Q: The target is the bacterial CRISPR-associated protein Cas2: MKCYLIIYDLRKYGNYDALYEAIKSYGTWGKIAESTWAVVTSQSAAQIRDYLLRFLDNDDRLMVIKSGAEAAWKNTIAKNEWLKEQLIRV

The starting binder is a nanobody, numbered sequentially rather than by an antibody scheme: EVQLVESGGGLVQAGGSLRLSCAASGSIANFLNMGWYRQAPGKQRVVVASIFRSGATAYSNSVKGRFTISRDNAKNTVYLQMNSLKPEDTAVYYCWLILPSGEDYWGQGTQVTVSS

A model of the two together, with the target as the first chain:
Amino acid sequence: MKCYLIIYDLRKYGNYDALYEAIKSYGTWGKIAESTWAVVTSQSAAQIRDYLLRFLDNDDRLMVIKSGAEAAWKNTIAKNEWLKEQLIRV
Amino acid sequence: EVQLVESGGGLVQAGGSLRLSCAASGSIANFLNMGWYRQAPGKQRVVVASIFRSGATAYSNSVKGRFTISRDNAKNTVYLQMNSLKPEDTAVYYCWLILPSGEDYWGQGTQVTVSS
């Protein structure tokens, strides 16, 4: 199991509910900020990108990056205990 | 391995209804997302309806209110109920499934033709 950050910039005003449900469907997820999520999955970054692209417009921006062993945060939406468990250990 | 087999397509008059079925050879209780896509002549294949592991559903704007995706885990089957069909709904409809592993599967497609 690997933890990934999902970072996007949604360029259109519209309904992105399908994107949010797609991210939540990974089961183990945490919202970091308005446009940043963490997910835990056995998938690769490329597999996550290819899946999520199905729910994005052509002009939207997306980055999927595997989290490292070191992280620090302030006022994230996800709780501190969850982030410590998922982001500090690899 | 999962195999997907669509059925229920055909010719229907505008305003009519069809119910598409997608039978899976493996269990569909452990999926990330399942959905229906369609490809009209000369167009790209696009998502029409999705059902997520949570049970949440999402629809394209062009079919919202007319189409309903549902699943029956006991029969390993996903359905697309298509009501108030329009000529612009004419397309080949594909069932699609992705597993938590990232492996995905497509059906062979079923033709839906809506005449005026």
């Amino acid at each position: 199991m690997k933890c990934y950050l999902i970072i996007y910039d949604l360029r259109k005003y519209g309904n992105y509910d399908a994107l949010y449900e797609a991210i939540k469907s990974y089961g183990t997820w945490g919202k970091i900020a308005e446009s940043t999520w963490a997910v835990v999955t056995s998938q690769s970054a490329a597999q996550i990108r290819d899946y999520l692209l199905r729910f994005l417009d052509n002009d939207d921006r997306l980055m999927v990056i595997k989290s490292g062993a070191e992280a620090a945060w302030k006022n994230t939406i996800a709780k501190n205990e969850w982030l410590k468990e998922q982001l500090i250990r690899v | 391995e999962v195999q997907l087999v669509e059925s229920g397509g055909g010719l229907v008059q505008a305003g009519g209804s069809l119910r598409l079925s997608c039978a899976a050879s493996g269990s569909i209780a452990n999926f990330l997302n399942m959905g229906w896509y369609r490809q009209a002549p000369g167009k790209q294949r696009v998502v029409v309806a999705s059902i997520f592991r949570s049970g949440a559903t999402a629809y394209s704007n062009s079919v919202k209110g007319r189409f309903t995706i549902s699943r029956d885990n006991a029969k390993n089957t996903v359905y697309l109920q298509m009501n108030s069909l329009k000529p612009e709904d004419t397309a080949v409809y594909y069932c699609w499934l992705i597993l938590p592993s990232g492996e995905d599967y497509w059906g062979q497609g079923t033709q839906v033709t809506v005449s005026s």

Where does it sit?

A: On a mostly helical surface. The binder's CDR2 lays Phe52 against target Ala18, Glu21, Ala22 and Phe55. Its Leu32 and Asn33 in CDR1, with Trp96 and Ile98 in CDR3, gather around target Tyr51, while its Asp104 forms a salt bridge with target Arg54. All structures and binding effects here are computed, not measured.

Q: Does the binder's p.Ala56Thr swap make it bind more or less tightly?

A: About equally tightly, by prediction. Alanine and threonine at this CDR2 position both rest against target Glu21, so the added bulk finds no new partner. The starting sequence remains the working design.

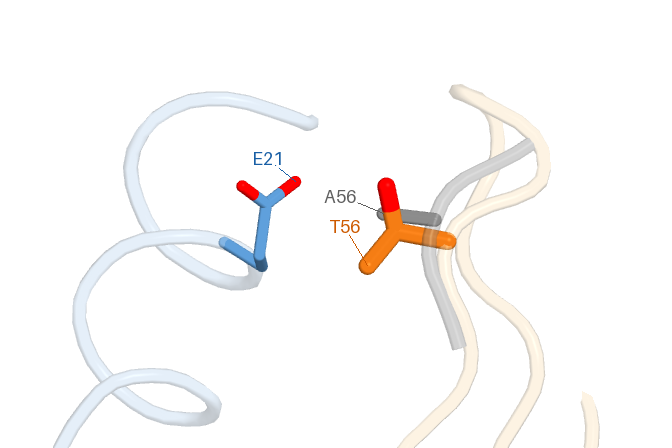
Binder swap p.Ala56Thr beside target Glu21, with the old side chain gray, the new one orange and the target blue. Each close-up shows one of several predicted models, with close polar atoms joined by dashes; some don't hold up in repeat predictions, and the text doesn't count them.

Q: Do p.Leu32Glu and p.Asp104Thr together impair binding?

A: Yes, predicted binding is severely impaired, and both are dropped. Binder Leu32 normally nestles against target Ser25, Tyr26 and Tyr51, but this candidate has no reliable placement. A charge beside those rings could be costly, as could removing the acid that pairs with target Arg54.

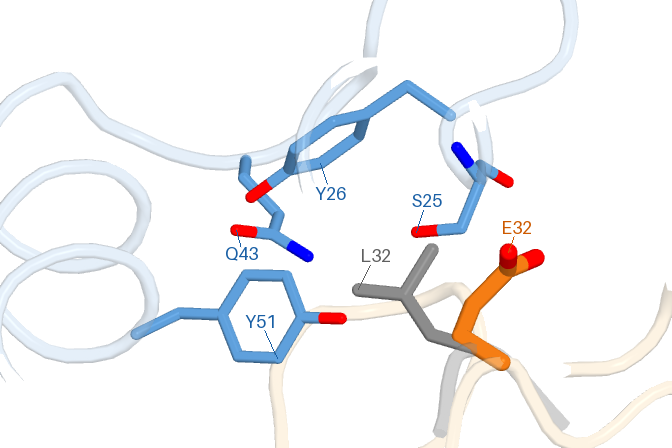
Swap p.Leu32Glu, overlaid on the earlier pose, near target Ser25, Tyr26 and Tyr51.

Q: Does binding survive p.Phe52Tyr intact?

A: No, it is predicted to weaken, so phenylalanine stays. Tyrosine adds a hydroxyl to a ring lying against target Ala18, Ala22 and Phe55. That polar group may be awkward to accommodate in this design, though the new contacts are too uncertain to tell.

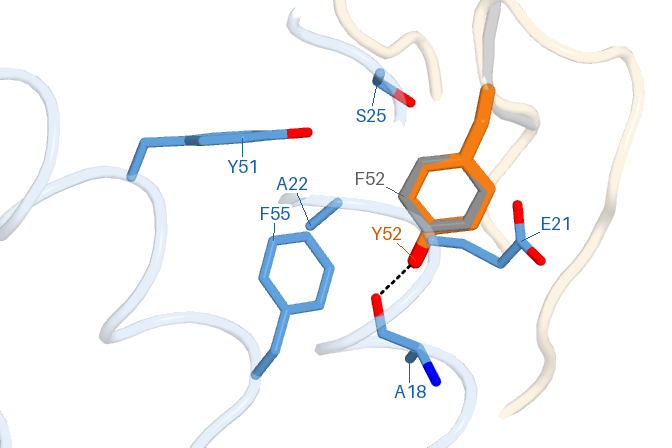
Swap p.Phe52Tyr among target Ala18, Glu21, Ala22 and Phe55.

Q: Is p.Phe52His predicted to improve on the working design?

A: No, it is a large step backward, and no dependable pose emerges. Histidine is smaller and more polar than phenylalanine, so it probably covers the target's alanines and Phe55 poorly.

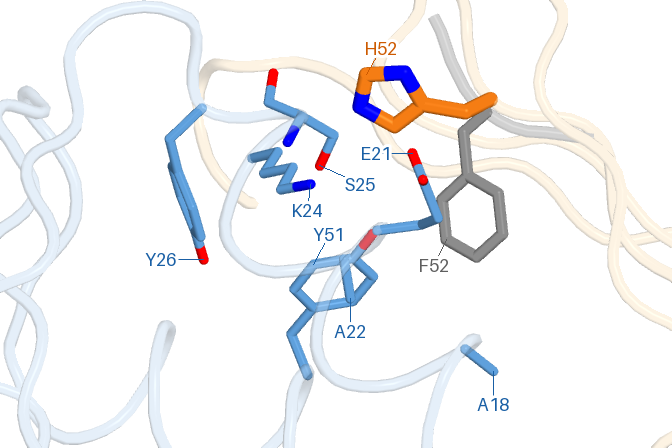
Swap p.Phe52His, overlaid on the earlier pose, near target Ala18, Glu21 and Ala22.

Q: After p.Arg53Gly, p.Ala56Leu, p.Ser101Arg and p.Gly102Thr, does the binder attach better?

A: No, it is expected to attach far less well, and none is kept. In the working design, Arg53 hydrogen-bonds to the backbone of target Ser25 and Tyr26, Ala56 meets target Glu21, and CDR3's Ser101 and Gly102 skim target Gln43 and Gln47. With four swaps and an uncertain pose, the loss cannot be assigned to any one.

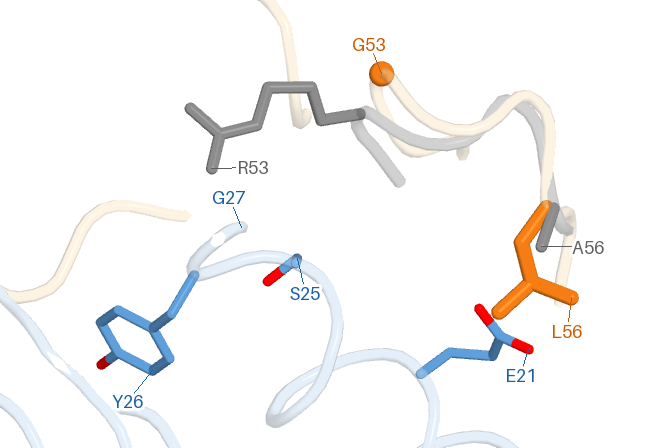
Swaps p.Ala56Leu and p.Arg53Gly, overlaid on the earlier pose, near target Glu21, Ser25 and Tyr26.

Q: Tell me plainly whether p.Leu32Ser with p.Ser50Gly helps or harms.

A: It harms predicted binding badly, leaving no trustworthy pose. Binder Ser50, in CDR2, only grazes target Phe55, whereas Leu32 fits against two target tyrosines. Losing that hydrophobic bulk is a plausible cause, but glycine might also loosen CDR2.

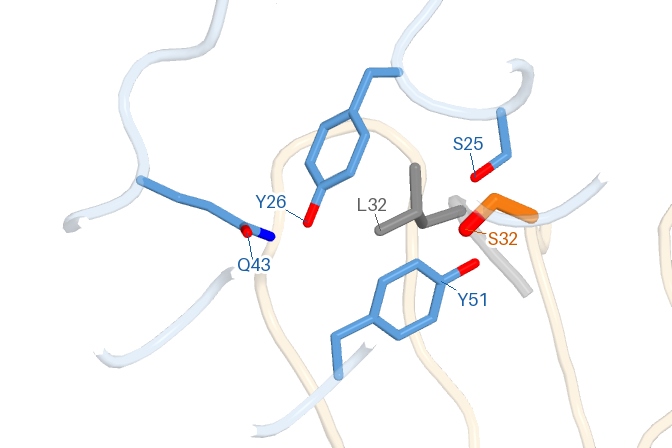
Swap p.Leu32Ser beside target Ser25, Tyr26 and Tyr51.

Q: Does the p.Ser54Thr candidate bind more or less tightly than the working design?

A: More tightly in the model, and it becomes the working design. Threonine keeps this CDR2 position's hydrogen bond to target Glu21 and adds packing against target Lys24 and Ser25. Binder Arg53 also settles against that serine. The extra methyl group seems to fill space without sacrificing the hydroxyl's role.

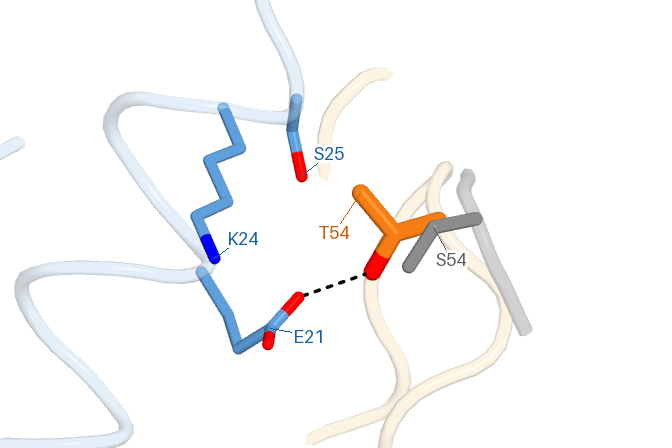
Swap p.Ser54Thr beside target Glu21, Lys24 and Ser25.

Q: Does pairing p.Phe52His with p.Arg53His impair binding?

A: Yes, computed binding falls sharply, and the pair is discarded. The candidate cannot be placed with confidence. Histidine at binder position 52 is already damaging alone, so it is unclear whether replacing Arg53, with its bonds to the target backbone, adds to the harm.

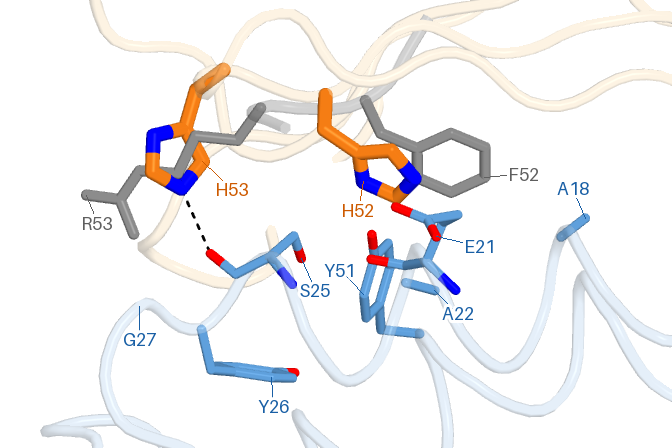
Swaps p.Phe52His and p.Arg53His near target Ala18, Glu21, Ser25 and Tyr26.

Q: Does binding come through p.Phe52Leu intact?

A: No, it is predicted to weaken greatly, with no clear pose. Leucine is hydrophobic too, which suggests that greasiness is not enough. The target helix at Ala18, Glu21 and Ala22 appears to prefer a broad, flat ring.

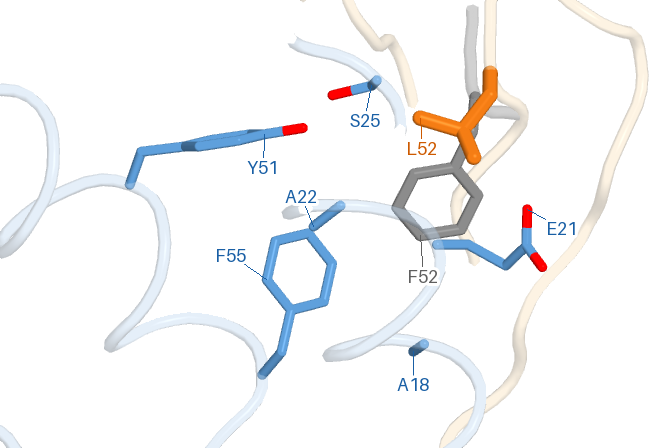
Swap p.Phe52Leu among target Ala18, Glu21, Ala22 and Phe55.

Q: Is a candidate with p.Asn33Gly, p.Arg53Ser, p.Ala56Lys and p.Glu103Ala an improvement?

A: Yes, a predicted improvement, and all four enter the working design. Binder Asn33, by now both packing against and hydrogen-bonding to target Tyr51, becomes a glycine that hardly reaches it. Binder Ser53 retains only arginine's bond to the backbone of target Ser25. Binder Lys56 leans on target Glu21 as alanine does, and CDR3 position 103 has no lasting contact either way.

Elsewhere, framework Val47 gains packing against target Arg54 and Phe55, and binder Phe52 reaches target Ser25. Binder Thr54 loses its bond to target Glu21 and its contact with Lys24. Smaller side chains may let the binder reseat, and lysine may suit the nearby acid, but no single swap can take the credit.

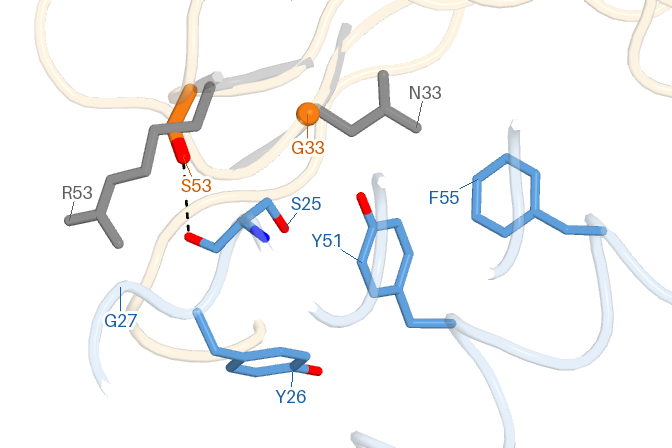
Swaps p.Arg53Ser and p.Asn33Gly near target Ser25, Tyr26 and Tyr51.

Q: With p.Phe52Tyr in this background, does the binder attach better?

A: No, about as before by prediction, so Phe52 stays. Tyrosine keeps most of the packing, loses target Phe55 and gains a hydrogen bond to the backbone of target Ala18, perhaps an even trade. The same swap is unfavorable in the starting design, so its effect seems to depend on its surroundings.

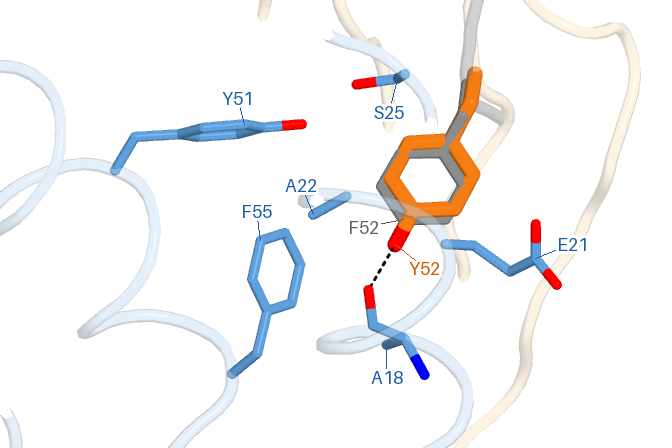
Swap p.Phe52Tyr beside target Ala18, Ala22, Ser25 and Phe55.

Q: Do p.Ser50Phe and p.Gly102His help or harm?

A: They harm modelled binding greatly and are left behind. The small originals only brush the target, Ser50 at its Phe55 and Gly102 at its Gln43 and Gln47. Rings may crowd those spots or distort the loops, but there is no reliable pose to confirm either idea.

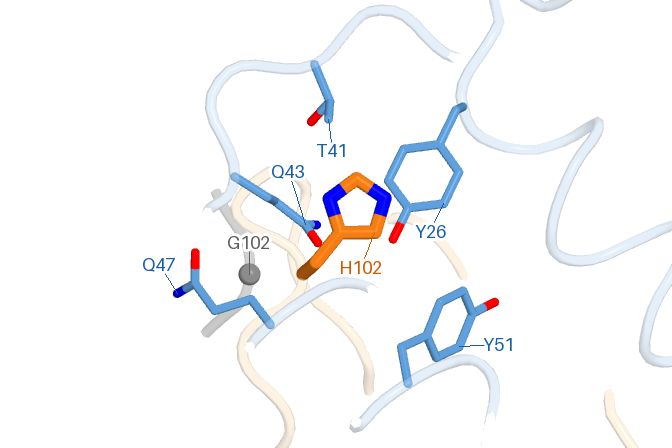
Swap p.Gly102His, overlaid on the earlier pose, near target Gln43, Gln47 and Tyr51.

Q: With p.Ser53Lys and p.Gly102Asn, is binding tighter or looser?

A: Much looser, the prediction says, so neither is kept. Binder Lys53 preserves the backbone bond to target Ser25 and adds packing there, while Asn102 grazes target Gln47 but no longer Gln43. Binder Trp96 loses target Tyr51, and binder Ile98 gains target Arg54. These modest shifts do not explain so large a drop.

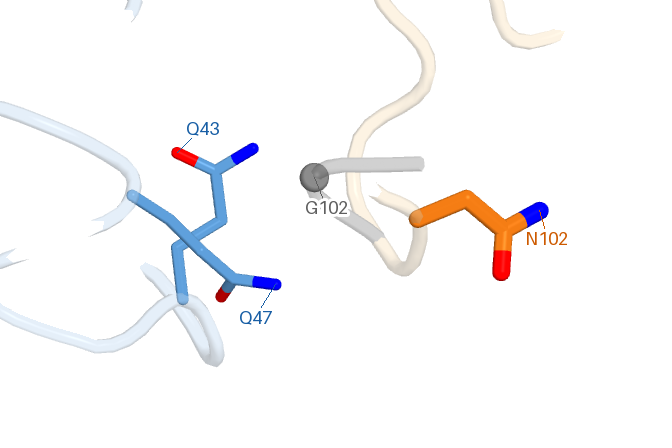
Swap p.Gly102Asn beside target Gln43 and Gln47.

Q: Does p.Ser53Gly impair binding?

A: No, predicted binding is essentially unchanged, and the working design keeps serine. Glycine gives up the hydrogen bond to target Ser25 and makes no steady contact in its place, suggesting that this bond contributes little here.

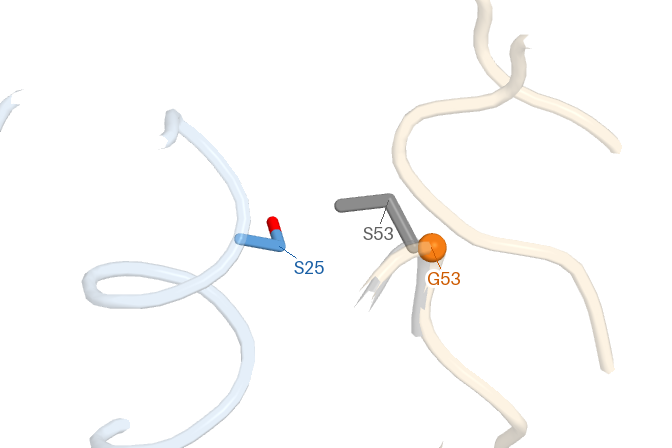
Swap p.Ser53Gly beside target Ser25.

Q: Does binding survive p.Leu32Trp, p.Phe52Tyr, p.Lys56Thr and p.Tyr59Gln intact?

A: No, it is expected to weaken severely, and the set is dropped. The new contacts cannot be read reliably. Tyrosine at binder position 52 is tolerated alone in this background, which points to the other swaps or the combination. Tryptophan may overfill Leu32's place by the target tyrosines, threonine removes a positive charge near target Glu21, and glutamine could disturb the bond from binder Tyr59's backbone to target Asn15.

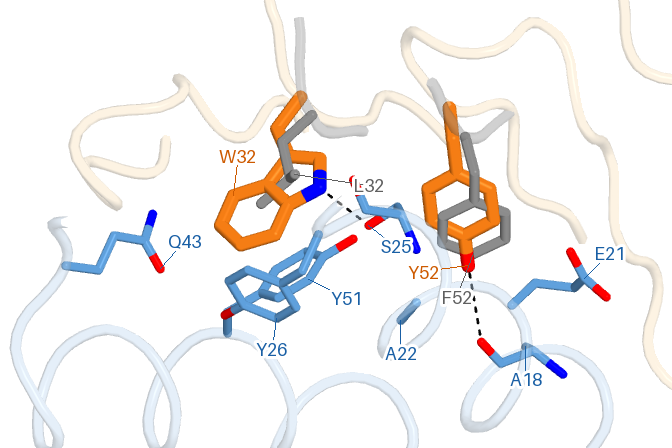
Swaps p.Phe52Tyr and p.Leu32Trp near target Ala18, Ser25, Tyr26 and Tyr51.

Q: Is p.Ile98Val with p.Pro100Val predicted to be an improvement?

A: Yes, an improvement, and both CDR3 swaps join the working design. Binder position 98 still rests on target Tyr51, and the backbone at 100 still hydrogen-bonds to target Gln43. The unchanged contacts do not explain the gain, though trimming a side chain and removing proline's constraint might let the loop sit more comfortably.

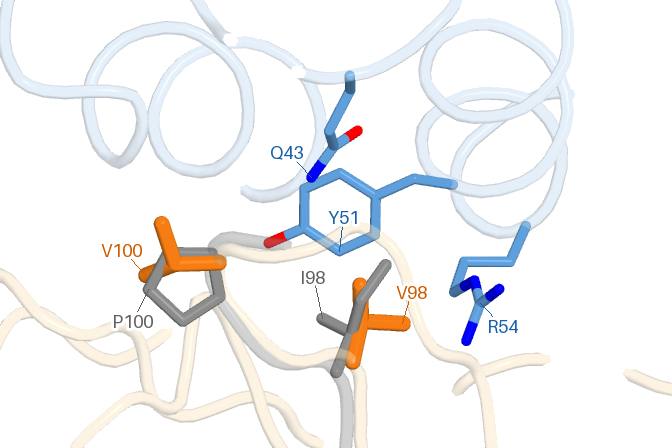
Swaps p.Pro100Val and p.Ile98Val near target Gln43, Tyr51 and Arg54.

Q: After p.Ile28Thr and p.Ala58Val, does the binder attach better?

A: No, about as before in the model, so neither is adopted. CDR1 position 28 has no steady target contact with either residue. In CDR2, valine extends alanine's contact with target Ala18 to Asp17 and Glu21, without evident benefit.

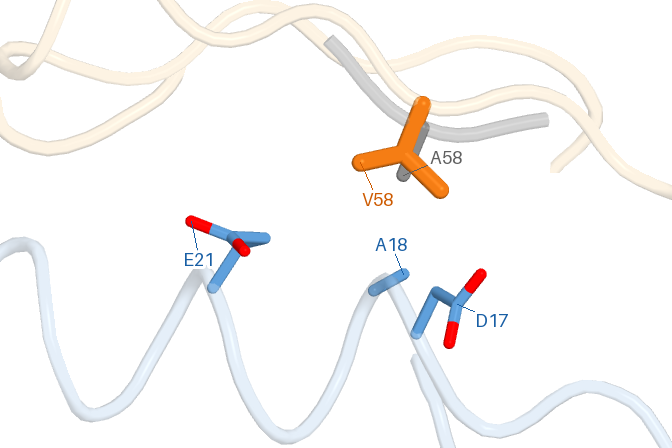
Swap p.Ala58Val beside target Asp17, Ala18 and Glu21.

Q: Tell me whether p.Ala58Val alone helps or harms.

A: Neither, really, by prediction, and alanine stays. Valine again spreads across target Asp17, Ala18 and Glu21, while binder Trp96 loses its contact with target Tyr51. A gain at one spot may be offset at another.

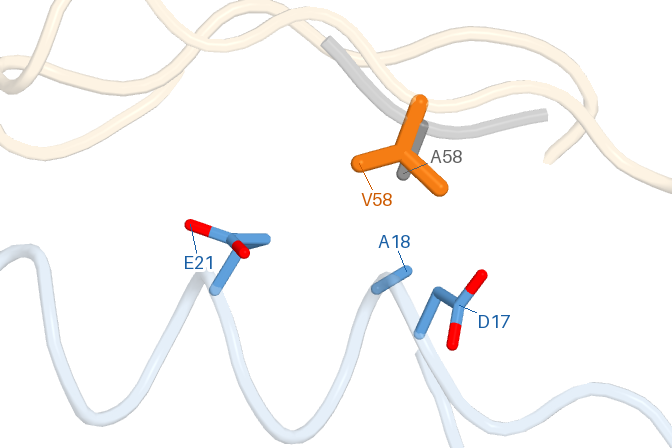
Swap p.Ala58Val with target Asp17, Ala18 and Glu21.

Q: Which design is best overall?

A: The one carrying p.Asn33Gly, p.Arg53Ser, p.Ser54Thr, p.Ala56Lys, p.Ile98Val, p.Pro100Val and p.Glu103Ala. It is predicted to bind far better than the start, with a confidently modelled interface.

Its sequence is: EVQLVESGGGLVQAGGSLRLSCAASGSIANFLGMGWYRQAPGKQRVVVASIFSTGKTAYSNSVKGRFTISRDNAKNTVYLQMNSLKPEDTAVYYCWLVLVSGADYWGQGTQVTVSS

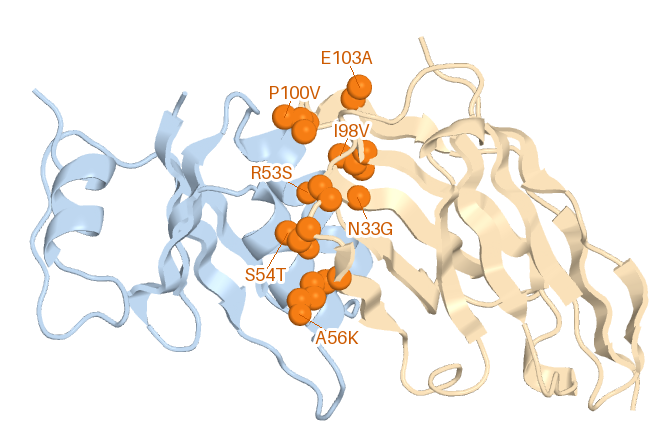
The whole final complex, with the target pale blue, the binder pale orange and side chains that differ from the start as orange spheres.

Q: What does this target want from a binder?

A: The predictions favor a broad aromatic ring at binder position 52, against target Ala18, Glu21, Ala22, Ser25 and Phe55. Phenylalanine is the dependable choice, tyrosine depends on context, and histidine and leucine fare badly.

The favored design surrounds target Tyr51 with hydrophobic Leu32, Trp96 and Val98, and meets target Arg54 with Val47, Trp96 and the acidic Asp104. The binder's backbone at Tyr59 and Val100 bonds to target Asn15 and Gln43 respectively, while framework Asn61 and Gln44 bond to target Asn15 and Asn58.

Threonine at binder position 54 is the only predicted gain traced to a single swap. Gly33, Ser53, Lys56 and Ala103 are favored as a group, and Val98 and Val100 as a pair, whereas extra bulk at 58 brings no clear benefit. The predictions also argue against replacing binder Leu32, Ser50 or Gly102: every candidate that does so fares far worse, although each carries other swaps too.